A protein surface made of loops and a stretch of helix, with charged side chains right beside oily ones, poses a chemical problem: a binder must cover the nonpolar parts without leaving polar groups stripped of both water and partners. The site considered here belongs to a dinitrogenase iron-molybdenum cofactor biosynthesis domain-containing protein from Thermococcaceae, and the binder is a nanobody. Structures and outcomes alike are computed, so every verdict comes from a model and none from an assay.

Target sequence: MHIVVATTRGGLDDFVSQHFGRAQTFTVVDVDESGNITDVRVVPNPAHSAPRAAGIQAAQFCIDNGANAVIAGTFGPNASQVLQTAGIKFISVPPMMTVEQAIKTFLHEEL

Starting nanobody: DVQLVESGGGLVQPGGSLRLSCAASESISGILQLAWYRQGPGEQRELVAVITKSGLPAYADSVKGRFTISRDNAKNMVYLLMSNLRPEDTAVYYCNRFASGPWGQGTQVTVSS

Folding the sequences together gives this model.
Amino acid sequence: MHIVVATTRGGLDDFVSQHFGRAQTFTVVDVDESGNITDVRVVPNPAHSAPRAAGIQAAQFCIDNGANAVIAGTFGPNASQVLQTAGIKFISVPPMMTVEQAIKTFLHEEL
Amino acid sequence: DVQLVESGGGLVQPGGSLRLSCAASESISGILQLAWYRQGPGEQRELVAVITKSGLPAYADSVKGRFTISRDNAKNMVYLLMSNLRPEDTAVYYCNRFASGPWGQGTQVTVSS
């Protein structure tokens, strides 16, 4: 399972970014069938500097990277529509939650 | 379960400083997020500051620049250094795991001239 989390610096100990579309990075977390984190990658968000339509571009980036789920503080209506149409689950989390805490909360609810 | 006990509150004048302490009954080194909350009279409890396992802090806008959270995993302690205190900082302060209960007794901070 590939979970894409909007972040600033990235990594499990970073905070989830409040805004999906213009997040500085995405932290890509791979989880096995037992719910264990098997890989963590930090990639730049190409939409961060987009002149317009950052939410759509960020959502498309997640689709192109095979995301099964996406986590951020908030999702704009355009990003939400693109993710929903692609069948990608997207989850909003409260402020000041870390990537690792968000992943554990998501997996607990899905299991 | 980890028990968390707050201390260090008191009466202070505006512009003053206090350091709150939070003592844990067990190791905190594996706890993903520790937090300070506060509740003023007739208000809902609000998140004030968090600190991650690796020591990265974040703050509510109302206290940013004035408060400093830290954790000492060796001593099983979490601290909140409060500076430039204002009357609106008057509250009972609680330490807990992020987004978790149950709550301890808290420690009263009163800022009054």

Numbering runs sequentially along each chain and follows no antibody scheme. Each mutant is made from, and compared with, the best design so far, called the incumbent.

The first mutant carries L32I in CDR1, with L56R and A58E in CDR2. The starting design has no reliable placement on the target, so the old residues have no contacts to describe. Would these substitutions compromise the binder's hold?

Prediction: Unlikely; the hold is expected to tighten, and this mutant becomes the incumbent. I32 rests against the target helix at E100, Q101 and K104, while E58 lies on target F15 and M96. R56 forms a salt bridge with target D14 and leans on F15, despite the like charge of target R9 nearby. That bridge may help anchor the binder, but the three effects cannot be separated.

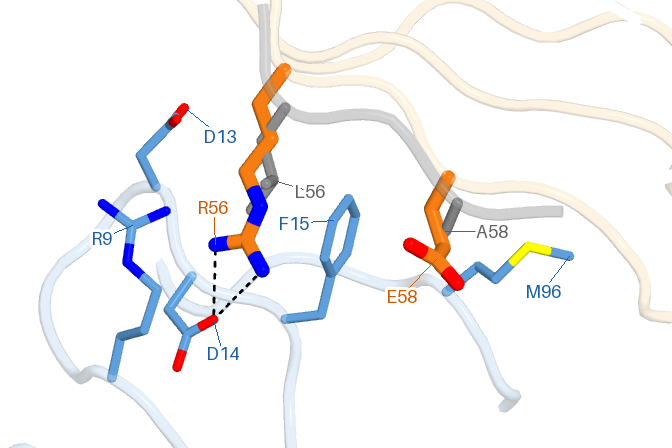
L56R and A58E near target R9, D13, D14, F15 and M96, with old side chains gray, new ones orange and target residues blue. The close-ups each come from a single predicted structure, whose polar contacts are dashed; the discussion ignores those that don't recur across predictions.

In CDR2, binder T52 and S54 both hydrogen-bond to target D13, and T52 also nestles against D13, F15 and T98. Is T52E with S54D affinity-enhancing, affinity-reducing or neutral?

Prediction: Strongly affinity-reducing in the model, with no dependable pose. Two hydroxyl donors become carboxylates beside an aspartate, which probably trades hydrogen bonds for repulsion.

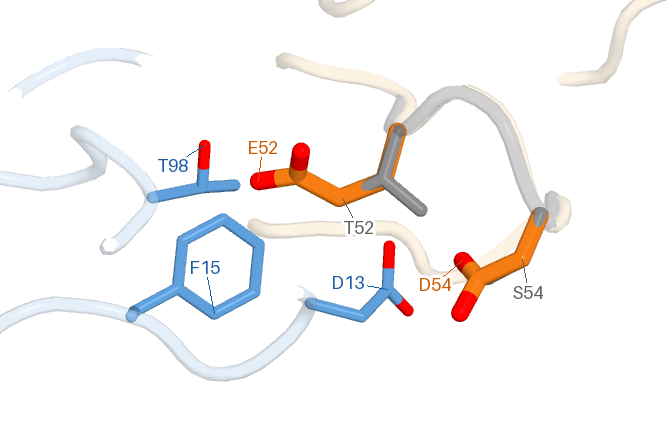
T52E and S54D overlaid on the earlier design's pose, with target D13, F15 and T98.

Binder K53 makes a salt bridge with target E100, and binder P57 grazes target F15. Is K53L with P57L harmful or helpful to the complex?

Prediction: Very harmful to the modelled complex, whose arrangement becomes uncertain. Leucine cannot replace lysine's charge, and removing proline may loosen CDR2. Either could be responsible.

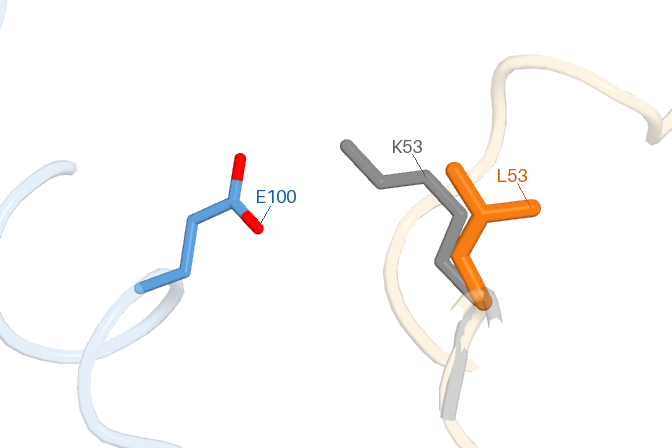
K53L overlaid on the earlier design's pose, with target E100.

Next come T52Y, R56E and E58I. In the incumbent, T52 hydrogen-bonds to target D13, R56 pairs with target D14, and E58 touches target F15 and M96. Before this mutant goes on an order sheet, does it hurt binding?

Prediction: Yes, computed binding suffers badly, and no clear pose emerges. Glutamate at 56 would face an acidic partner, and tyrosine may be too large for position 52, though neither is tested alone.

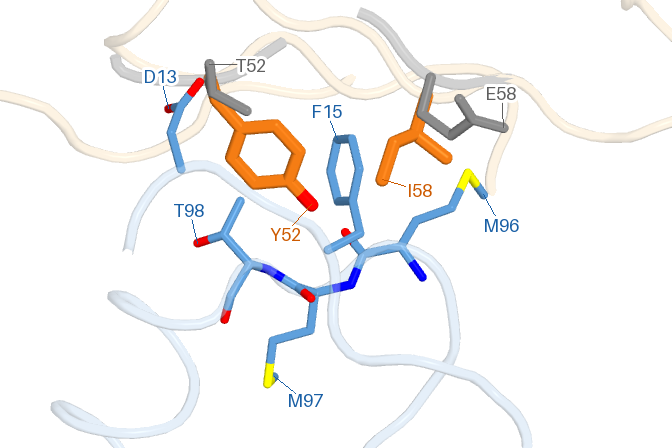
T52Y and E58I overlaid on the earlier design's pose, with target D13, F15, M96, M97 and T98.

S54Y replaces a serine hydrogen-bonded to target D13, while E58G removes the side chain lying on target F15 and M96. How does this pair look for binding?

Prediction: Promising; predicted binding improves, and both substitutions enter the incumbent. Y54 rests against target D13 without the hydrogen bond, and G58 only brushes target F15 and M96. One possible benefit is that a carboxylate no longer has to shed water against a nonpolar patch, but this mutant alone cannot divide the credit.

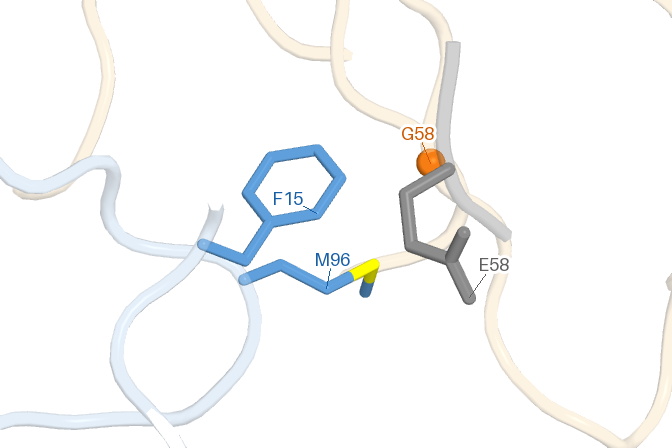
E58G beside target F15 and M96.

Binder I32 sits against target E100, Q101 and K104, and binder V50 in CDR2 against target F15 and M96. Does I32L with V50L reduce binding?

Prediction: Yes, it sharply reduces expected binding, and the binder can no longer be placed reliably. Both substitutions stay hydrophobic but move the side chain's branch point away from the backbone, which suggests that shape matters at one or both positions.

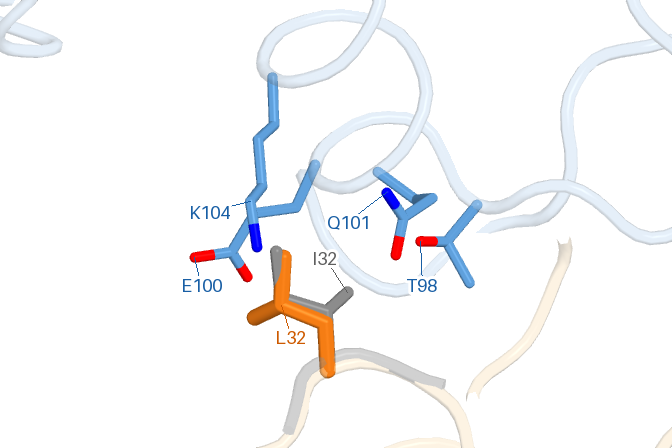
I32L beside target T98, E100, Q101 and K104.

T52S removes one methyl group from the binder threonine that hydrogen-bonds to target D13 and touches F15 and T98. Would it compromise the hold on the target?

Prediction: Unlikely; the modelled hold tightens, and S52 is carried forward. Serine keeps the bond to target D13 but gives up the packing. Elsewhere, binder R56 gains contact with target D13, and binder Q33 gains contact with target Q101 while losing a hydrogen bond to T98. The smaller residue may let its neighbors settle while preserving the useful hydroxyl.

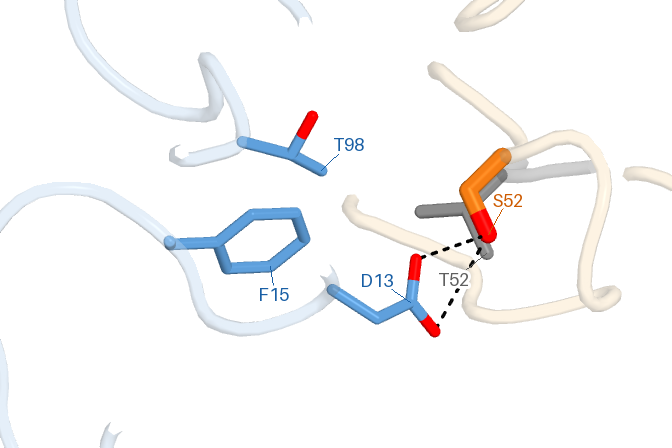
T52S beside target D13, F15 and T98.

Binder S52 now bonds to target D13, binder Y54 lies against the same aspartate, and A99 in CDR3 skims target M97. Should a mutant with S52A, Y54H and A99L be classed as affinity-enhancing, affinity-reducing or neutral?

Prediction: Affinity-reducing, as computed. A52 and H54 both touch target D13, H54 adding a hydrogen bond involving backbone, and L99 only just reaches target P94 and M97. Binder Q33 regains a bond to target T98 but loses packing on M97 and Q101, while binder R56 adds contact with target R9 and D14. Losing the hydroxyl at 52 is a plausible cost, though these mixed changes identify no single cause.

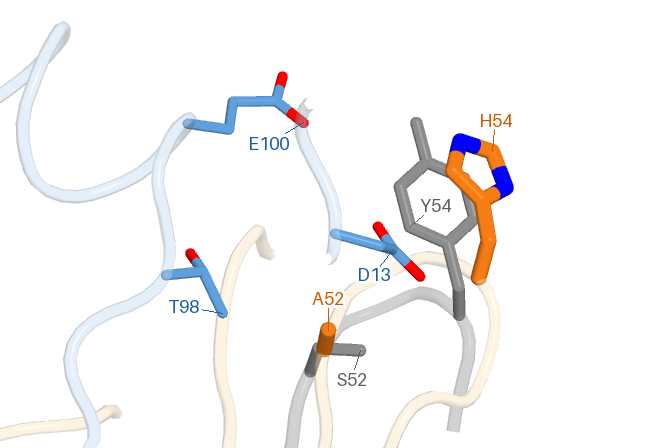
Y54H and S52A beside target D13, T98 and E100.

Consider Y54K, G58W and Y59V, all in CDR2. Y54 contacts target D13, G58 lightly touches target F15 and M96, and Y59 grazes target M96. Is the combination harmful or helpful?

Prediction: Severely harmful to predicted binding, leaving no trustworthy pose. Lysine might seem suited to an aspartate neighbor, but tryptophan may crowd the interface, or losing Y59 may disturb the binder's own structure.

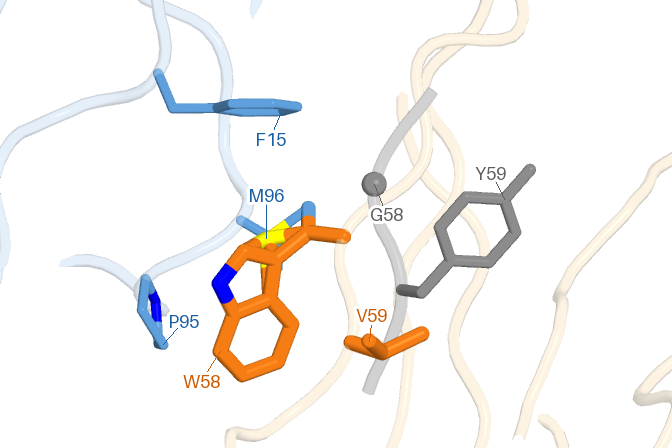
G58W and Y59V beside target F15, P95 and M96.

G58E by itself restores glutamate where the binder's glycine makes faint contact with target F15 and M96. Before it is ordered, does it hurt binding?

Prediction: Yes, binding is expected to suffer. E58 again lies on target F15 and M96, and binder V50 loses its contact with F15. This isolates a preference for glycine over glutamate, perhaps because the charged side chain suits the oily patch poorly and displaces a better contact.

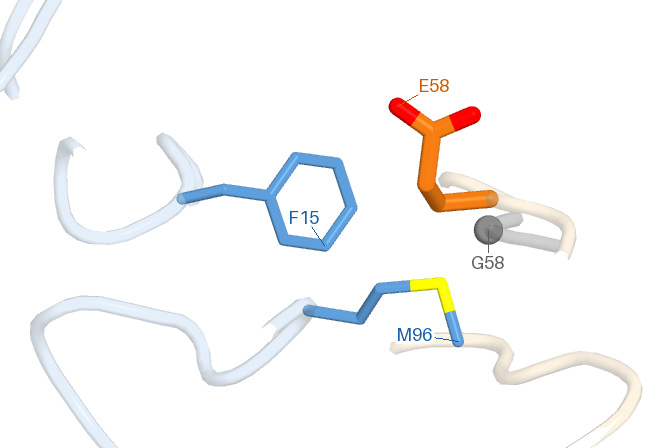
G58E beside target F15 and M96.

Binder Q33 in CDR1 hydrogen-bonds to the target backbone at M96 and T98 and fits against M97, T98 and Q101. How does Q33W look for binding?

Prediction: Very poor; modelled binding deteriorates greatly, and the pose becomes unreliable. Glutamine's amide can both donate and accept hydrogen bonds, making it a good partner for exposed backbone. A bulky indole probably cannot reproduce that arrangement.

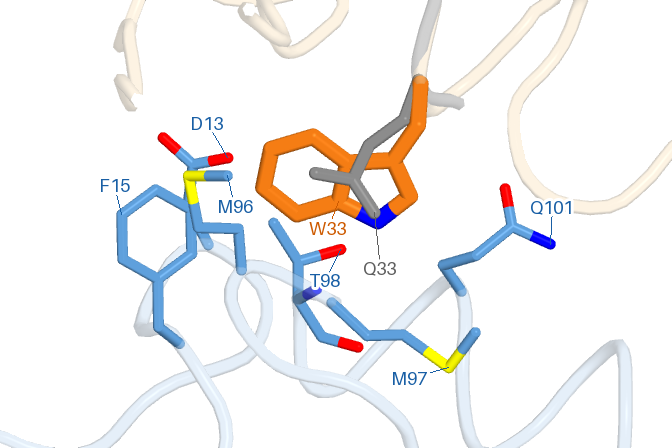
Q33W overlaid on the earlier design's pose, with target D13, F15, M96, M97, T98 and Q101.

Another mutant combines Q33V, P57V and F98V. Q33 makes those backbone bonds, P57 brushes target F15, and F98 in CDR3 covers target P94, M96 and M97. Do these substitutions reduce binding?

Prediction: Yes, computed binding falls steeply, with no settled placement. Valine's side chain offers no hydrogen bonds at 33 and less nonpolar surface at 98, so the binder may lose two grips on the same target loop. The share due to P57V is unknown.

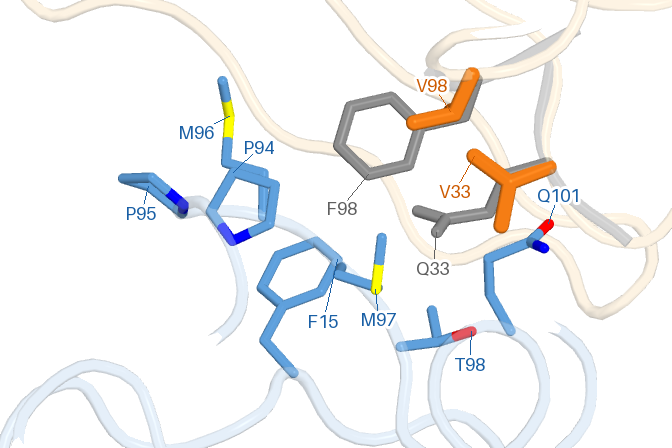
Q33V and F98V overlaid on the earlier design's pose, with target F15, P94, P95, M96, M97, T98 and Q101.

K53R changes the binder lysine that pairs with target E100. Would it compromise the binder's hold?

Prediction: Unlikely; the predicted hold stays about the same, and the incumbent keeps K53. Arginine also makes the salt bridge, suggesting that positive charge matters more here than the group carrying it.

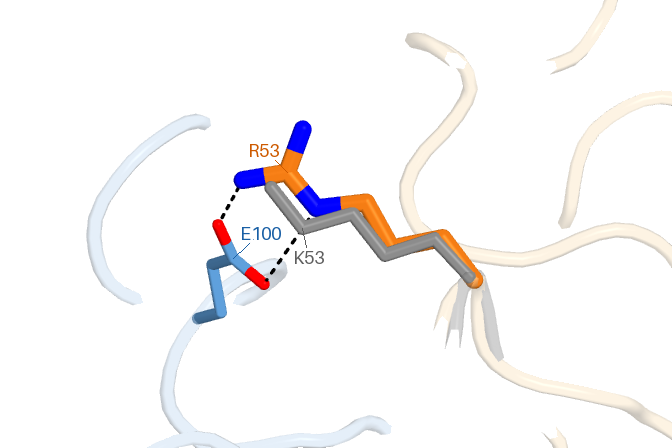
K53R beside target E100.

Binder S29 in CDR1 has no consistent contact with the target. Is S29A affinity-enhancing, affinity-reducing or neutral?

Prediction: Roughly neutral in the model, so S29 stays. Alanine makes no lasting contact either, and the interface presumably has little use for this hydroxyl.

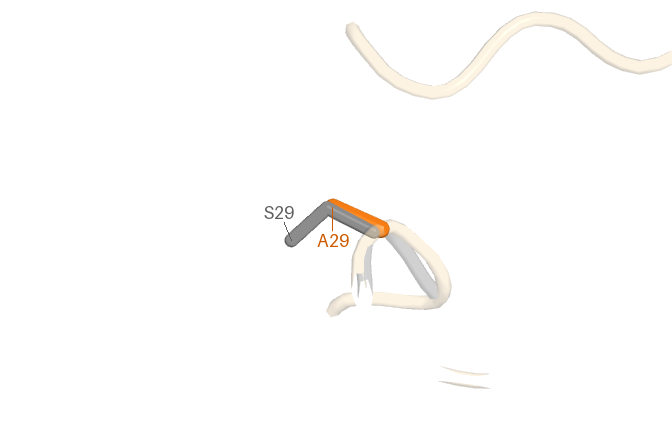
S29A, with no target residue close enough to be drawn.

V50I adds one carbon to the binder valine resting on target F15 and M96. Is it harmful or helpful to the complex?

Prediction: Harmful, by a large computed margin. I50 still touches the same two target residues, so the contacts do not explain the loss. A tight space is one possibility, consistent with the earlier mutant containing V50L.

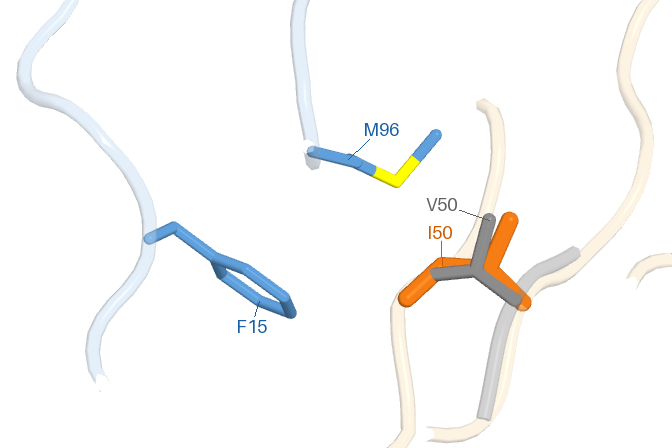
V50I beside target F15 and M96.

Binder I32 lies along the target helix, binder R56 bridges to target D14 while touching D13 and F15, and binder F98 covers target P94, M96 and M97. Before I32W, R56Y and F98S go on an order sheet together, do they hurt binding?

Prediction: Yes, expected binding suffers greatly, and no convincing pose remains. Extra bulk at 32, a lost charge at 56 and a lost ring at 98 could each contribute.

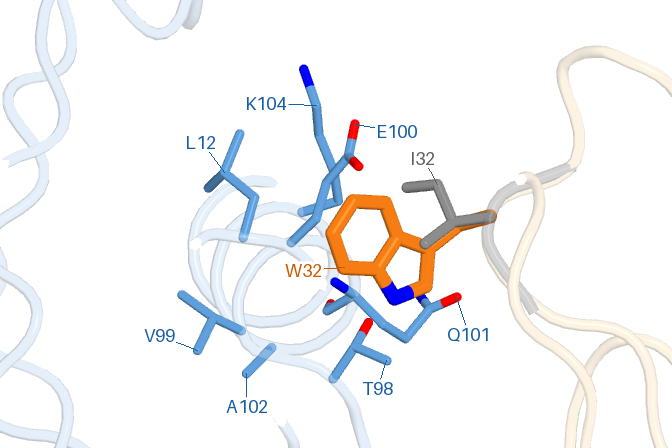
I32W overlaid on the earlier design's pose, with target L12, T98, V99, E100, Q101, A102 and K104.

The best design overall is the incumbent established by T52S. It differs from the start by L32I, T52S, S54Y, L56R and A58G, and is predicted to bind far better, through a confidently modelled interface.

Final nanobody: DVQLVESGGGLVQPGGSLRLSCAASESISGIIQLAWYRQGPGEQRELVAVISKYGRPGYADSVKGRFTISRDNAKNMVYLLMSNLRPEDTAVYYCNRFASGPWGQGTQVTVSS

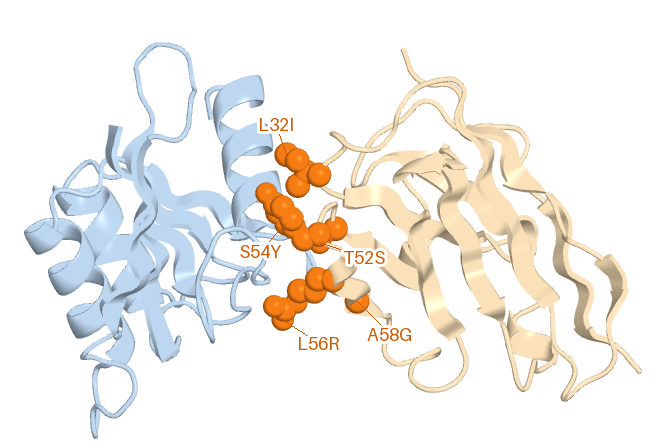
The whole final complex, with the target pale blue, the binder pale orange and side chains that differ from the start as orange spheres.

The predictions favor a binder that covers the target's nonpolar patch with well-fitted hydrophobic side chains: V50 on target F15 and M96, framework L47 on target M96, and F98 on target P94, M96 and M97. Beside these, binder I32 lies against the helix, and the amide of binder Q33 pairs with the target backbone.

For the target's acidic residues, they favor positive charges and a small hydrogen-bond donor: arginine at 56 for target D14, lysine or arginine at 53 for target E100, and serine rather than threonine at 52 for target D13, with binder Y54 alongside. The cases for binder I32, Y54, R56 and F98 rest on combined substitutions, and L47 is never varied.

The clearest things to avoid in the binder are extra bulk at 50, tryptophan at 33, and glutamate in place of glycine at 58. With less certainty, the predictions also argue against acidic side chains facing target D13 and D14, removing the charge at 53, and shrinking the aromatic residue at binder position 98.